# Side-chain requirements of a nanobody against ribosomal protein bL27

The target is large ribosomal subunit protein bL27: MAHKKGQGASRNGRDSESKRLGLKVGAGQRVSTGSILVRQRGTKWHPAVNVGRGKDDTLFALVDGIVVMKKTDRTYVSVIPQA

The starting nanobody, numbered sequentially along its chain, is: QVQLQESGGGLVQAGGSLRLSCAASGSVFSNMIYDWDRQAPGKQRELVATISYQGSTYYADSVKGRFTISRDNAKNTVYLQMNSLKPEDTAVYYCNAWVYLSSGTYEEYWGQGTQVTVSS

Modelled complex:
Amino acid sequence: MAHKKGQGASRNGRDSESKRLGLKVGAGQRVSTGSILVRQRGTKWHPAVNVGRGKDDTLFALVDGIVVMKKTDRTYVSVIPQA
Amino acid sequence: QVQLQESGGGLVQAGGSLRLSCAASGSVFSNMIYDWDRQAPGKQRELVATISYQGSTYYADSVKGRFTISRDNAKNTVYLQMNSLKPEDTAVYYCNAWVYLSSGTYEEYWGQGTQVTVSS
């Protein structure tokens, strides 16, 4: 009777996770409250005006508006409401 | 088209305060967004604070609770109140104004900078 399964220490979810990472919107793009702006590990993009940061460093819009970006020592992502 | 003039920099002892001003003139847009950036010798320029035309603000973690950005739209002037200053705050502080135009064009203007030196 064969009862032993093979060793399954594979970390398969990592491939799916890496395909989901990155910038999800462009500068000038209109977004709504709650829109995901960036999925990232760490802080390659940094939240600024009207942008929240989740525990996993995901950036999301806090208001409806236009995505804008400013690069200094890092890239800051903001959402600015338009009339 | 837009000229920015910073003022208020100088030498101050650690624990002290300074108030920077940035006066905007020329073809100033009502939806301009203003930043204070700073650059210390040998370091990259970093964003210190931002204020939108609607009054929403952002502060870098290193200055949060000590610095306050504000604007007076009647005077087209932006301020940075810097309290509890540390030697690490020593830098040239730049006013930066920018706007996202309806054409999709981004416009950005810089001041000349004002030196802030915090002695220990």

All structures and binding outcomes described here are computed predictions rather than measurements.

## Contacts around target Lys70 and Val49

The D35R/S56R mutant, modelled with the target, is seemingly a weaker binder than the starting design, which remains the incumbent. Asp35 in the binder's CDR1 forms a salt bridge with target Lys70, while Ser56 in CDR2 grazes target Val49 and Asn50. Arg35 might repel the lysine, but the mutant cannot be placed reliably, and neither mutation is isolated.

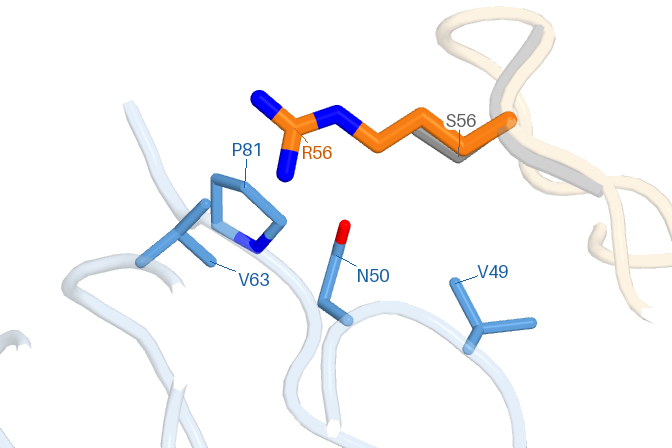
S56R is laid onto the earlier pose near target Val49, Asn50, Val63 and Pro81, with the old side chain gray, the new one orange and target residues blue. Each close-up shows one of several predicted models, with close polar atoms joined by dashes; the description keeps to bonds found in a majority of the models.

Benchmarked against the incumbent, D35T/Y100N ranks lower for predicted binding. It removes the same charge and shortens CDR3's Tyr100, whose ring rests on target Gly28 and Val68. Either loss could matter, and there is no dependable pose to distinguish them.

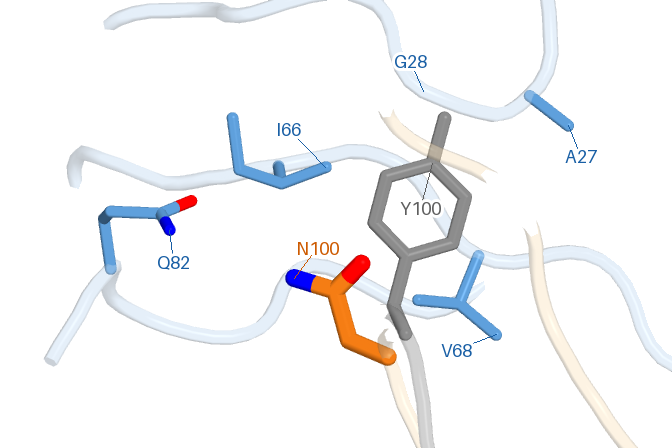
Y100N is shown with target Gly28, Ile66 and Val68.

T50A/Y58H is predicted to be about level with the incumbent. In CDR2, Ala50 keeps little of the threonine's contact with target Val49. His58 retains the tyrosine's contact with target Ala48, loses target Tyr76 and hydrogen-bonds to the backbone of target Pro47. The pose shifts, drawing binder Tyr53 away from target Ile80 and Pro81 while adding contacts with target Asn50 and Lys70, so gains may offset losses.

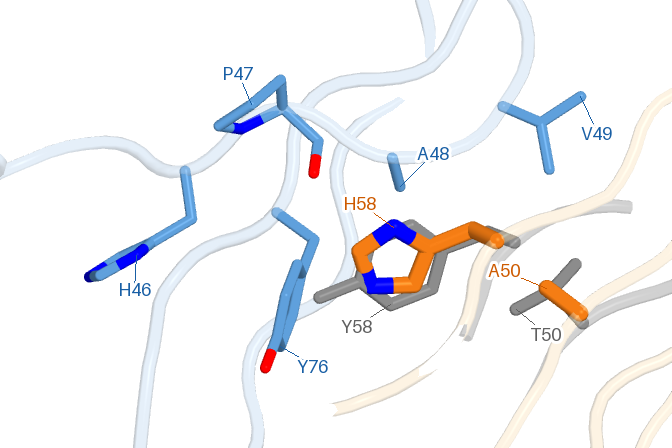
Y58H and T50A are shown with target Pro47, Ala48, Val49 and Tyr76.

With Q54M/Y58W, the nanobody is expected to bind about as tightly as the incumbent. Met54 lies against target Pro81, as the glutamine does. Trp58 keeps target Ala48 and Tyr76, adding target Val49 and a hydrogen bond to the backbone of target Pro47. The larger ring apparently fits without evident benefit.

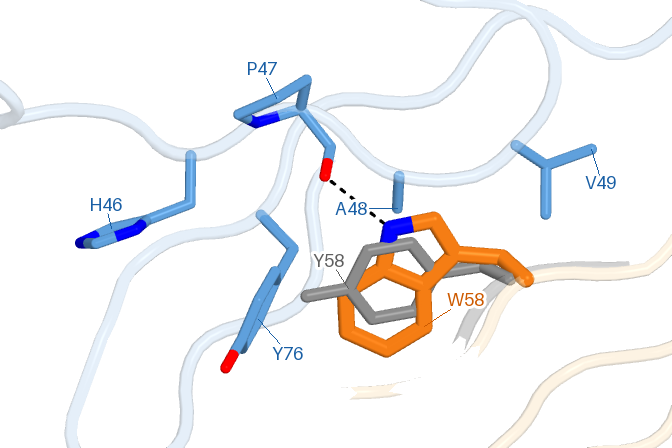
Y58W is shown with target Pro47, Ala48, Val49 and Tyr76.

Modelled in complex, T50E/Y58R appears to bind more weakly than the incumbent. Both mutations put charges where the binder meets a largely nonpolar patch, target Ala48, Val49 and Tyr76. Burying them may be costly, although the mutant's placement is too uncertain to show this.

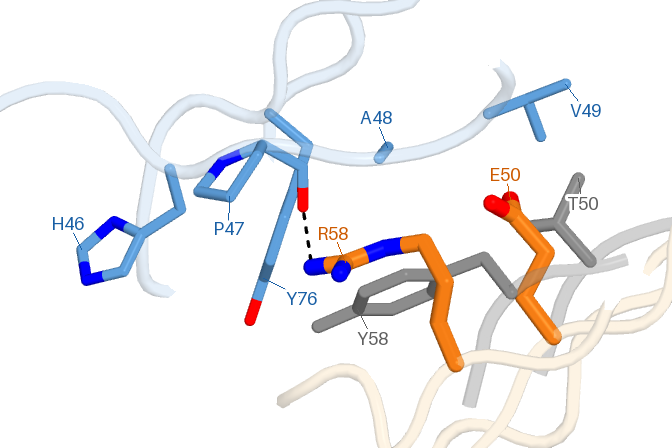
Y58R and T50E are shown with target Ala48, Val49 and Tyr76.

Against the incumbent, D35S/Y100H ranks about equally for predicted binding. Ser35 gives up the salt bridge to target Lys70, which gains a contact with binder Trp98, and His100 keeps target Val68 but loses target Gly28. The binder's Asp35 bridge thus seems dispensable here. None of the mutations so far is carried forward.

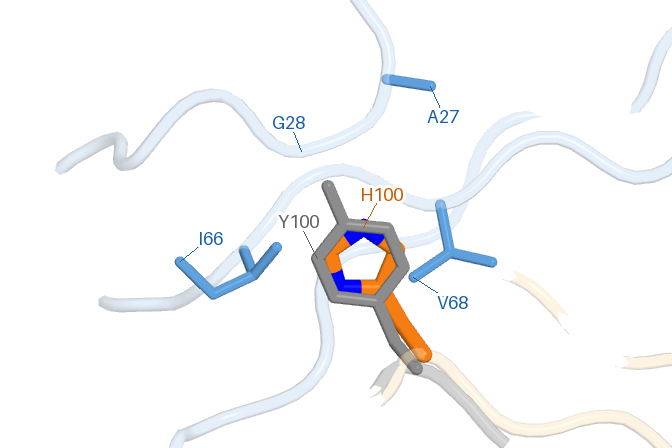
Y100H is shown with target Gly28, Ile66 and Val68.

## CDR2 and the target loops at Asn50 and Pro81

S52D/S56Y is predicted to bind far more tightly and becomes the incumbent. Binder Ser52 has no stable partner, whereas Asp52 hydrogen-bonds to target Asn50. Where Ser56 only skims the surface, Tyr56 lies against target Asn50, Val63 and Pro81. The pose shifts, and in the framework Glu46 gains a salt bridge with target Arg74 and Leu47 meets target Ala48, while Asp37 loses its bridge to target Lys70. A broad ring covering nonpolar surface beside a new hydrogen bond plausibly explains the gain, but the credit belongs to the pair.

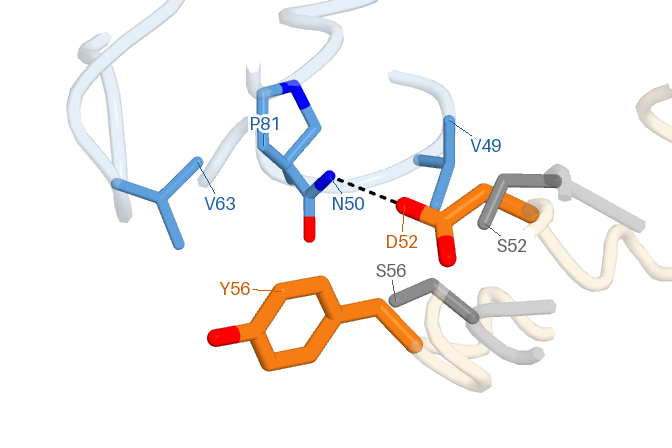
S56Y and S52D are shown with target Val49, Asn50, Val63 and Pro81.

Y56V/Y58R gives a looser predicted binder than this incumbent. Val56 no longer reaches target Val63 or Pro81 and only brushes target Asn50. Arg58 stays against target Pro47 and Ala48 but loses target Val49, and its hydrogen bond moves along the target backbone from Pro47 to Val51. Contacts with target Ile80 and Pro81 also change elsewhere, and either missing ring could be responsible.

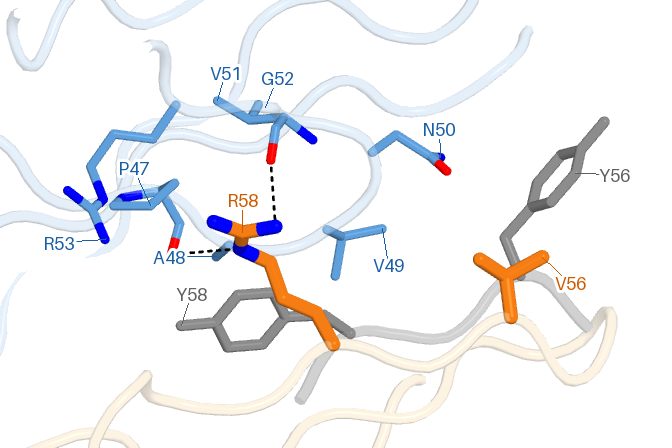
Y58R and Y56V are shown with target Pro47, Ala48, Val49, Asn50 and Val51.

The Y56E/Y100D mutant, as modelled, is a far weaker binder than the incumbent. Glu56 merely grazes target Val49 and Asn50, and Asp100 keeps only a trace of the tyrosine's contact with target Ile66 and Val68. The pose shifts, shedding framework contacts with target Ala48, Asp73 and Arg74. Carboxylates are probably poor substitutes for rings on these nonpolar patches, though their separate costs are unknown.

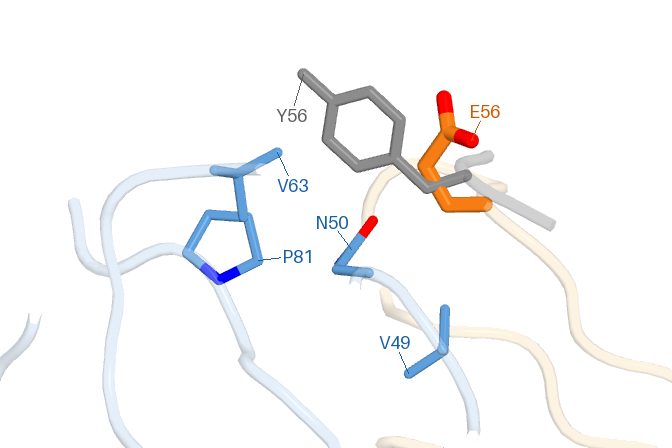
Y56E is shown with target Val49, Asn50, Val63 and Pro81.

Compared with the incumbent, Q54L ranks higher for predicted binding and is carried forward. Glutamine and leucine both rest against target Pro81, so the gain may reflect a better nonpolar match to the proline ring. Methionine brings no gain in the earlier Q54M/Y58W mutant, suggesting that shape or context also matters.

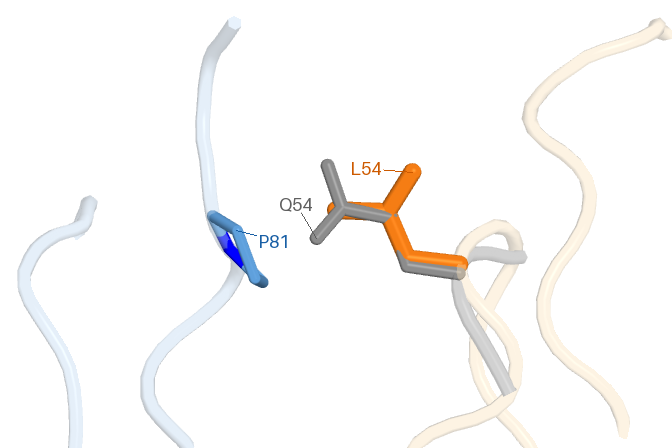
Q54L is shown with target Pro81.

## CDR3 and neighbouring loop positions

T57Y/G104L is predicted to be far looser than the new incumbent. Tyr57, like the threonine, only skims target Val49. Gly104 lies lightly against target Ala27 and Gly28, and Leu104 brushes only the former. Elsewhere, binder Asp52 loses its hydrogen bond to target Asn50, and binder Tyr56 leaves target Val63. The small local changes do not explain so large a decline.

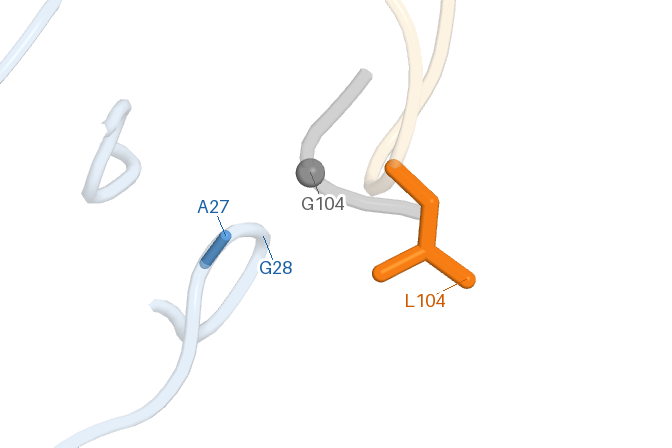
G104L is shown with target Ala27 and Gly28.

With Y106V, the nanobody is expected to bind more loosely than the incumbent. Binder Tyr106 covers target Val68 and Lys70, whereas valine makes no lasting contact, presumably for lack of reach. Binder Asp37 regains its bridge to target Lys70, but hydrogen bonds to target Tyr76 and Pro47 disappear.

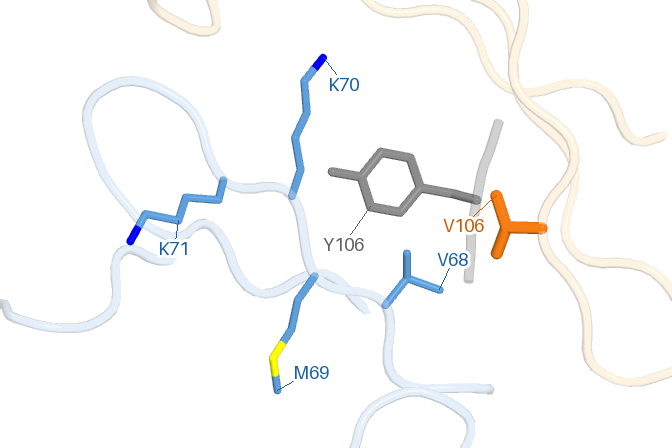
Y106V is shown with target Val68, Met69, Lys70 and Lys71.

The modelled F29L mutant seems no different from the incumbent as a binder and is not retained. Neither side chain at this CDR1 position engages the target steadily, and binder Tyr53 loses contact with target Ile80 at no apparent cost.

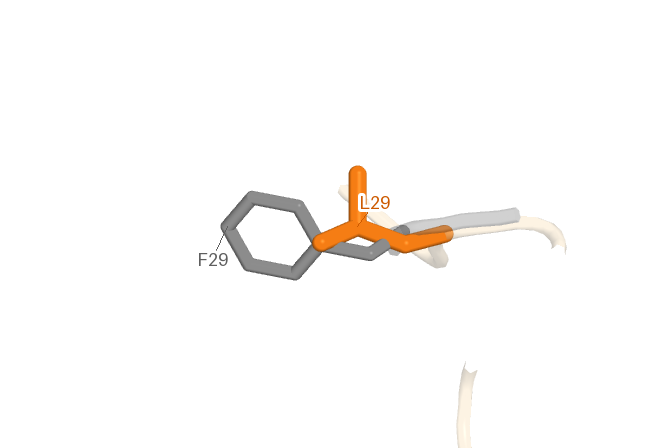
F29L is shown with no target residue close enough to draw.

Set against the incumbent, S103G ranks about equally for predicted binding and is also left aside. Serine and glycine both graze target Ala27 and Gly28, so the hydroxyl probably contributes little.

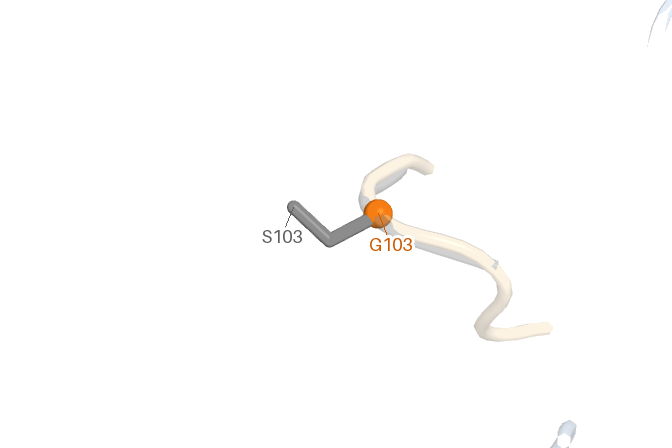
S103G is shown with no target residue near enough to include.

Y53F/Y106K is predicted to bind far more loosely than the incumbent. Phe53 contacts target Ile80, Pro81 and Ala83 but, lacking the hydroxyl, loses the hydrogen bond to that proline's backbone. Lys106 scarcely reaches target Val68 and no longer covers target Lys70, which may repel it. Binder Tyr56 also leaves target Pro81. Y106V suggests that losing the ring accounts for some of the decline, but the share of Y53F is unresolved.

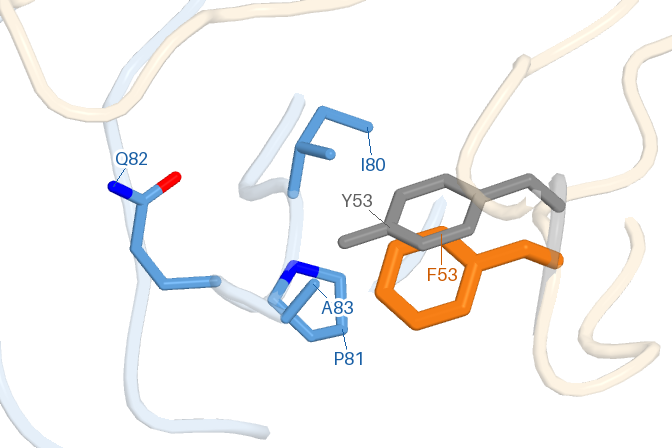
Y53F is shown with target Ile80, Pro81, Gln82 and Ala83.

T57Y alone gives a predicted binder about as tight as the incumbent, which stands. Both side chains make only glancing contact with target Val49. This implicates G104L, alone or in combination, in the decline of T57Y/G104L, perhaps because CDR3 needs glycine's small size or backbone freedom there.

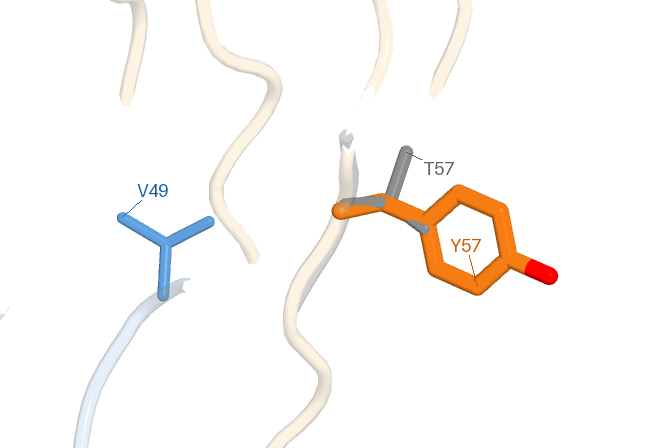
T57Y is shown with target Val49.

## The interface as a whole

The best design carries S52D, Q54L and S56Y and is predicted to bind far better than the start: QVQLQESGGGLVQAGGSLRLSCAASGSVFSNMIYDWDRQAPGKQRELVATIDYLGYTYYADSVKGRFTISRDNAKNTVYLQMNSLKPEDTAVYYCNAWVYLSSGTYEEYWGQGTQVTVSS

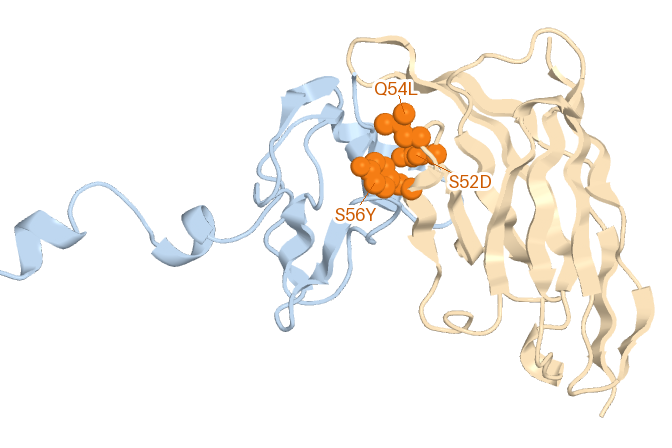
The whole complex is shown with the target pale blue, the binder pale orange and the mutated side chains as orange spheres.

The predictions favor a CDR2 that covers the target's nonpolar residues and anchors itself with hydrogen bonds. Binder Tyr56 spans target Asn50, Val63 and Pro81, with binder Asp52 bonding to the asparagine and Leu54 resting on the proline. Binder Tyr53 and Tyr58 combine ring contacts with hydrogen bonds to the target backbone, and position 58 appears to tolerate other aromatic residues in the starting background.

In CDR3, the favored arrangement sets the rings of Trp98, Tyr100 and Tyr106 around target Val68, while binder Asn96 and Glu108 give target Lys70 polar partners. Framework Leu47 adds contacts with target Ala48 and Tyr76. Of these binder residues, only Tyr106 is tested alone.

Binder positions 29, 57 and 103 tolerate the single mutations tried. The predictions argue against shrinking Tyr106 and, on the evidence of paired mutations, against bulk at Gly104 or charged replacements for the binder's tyrosines at 56, 58, 100 and 106.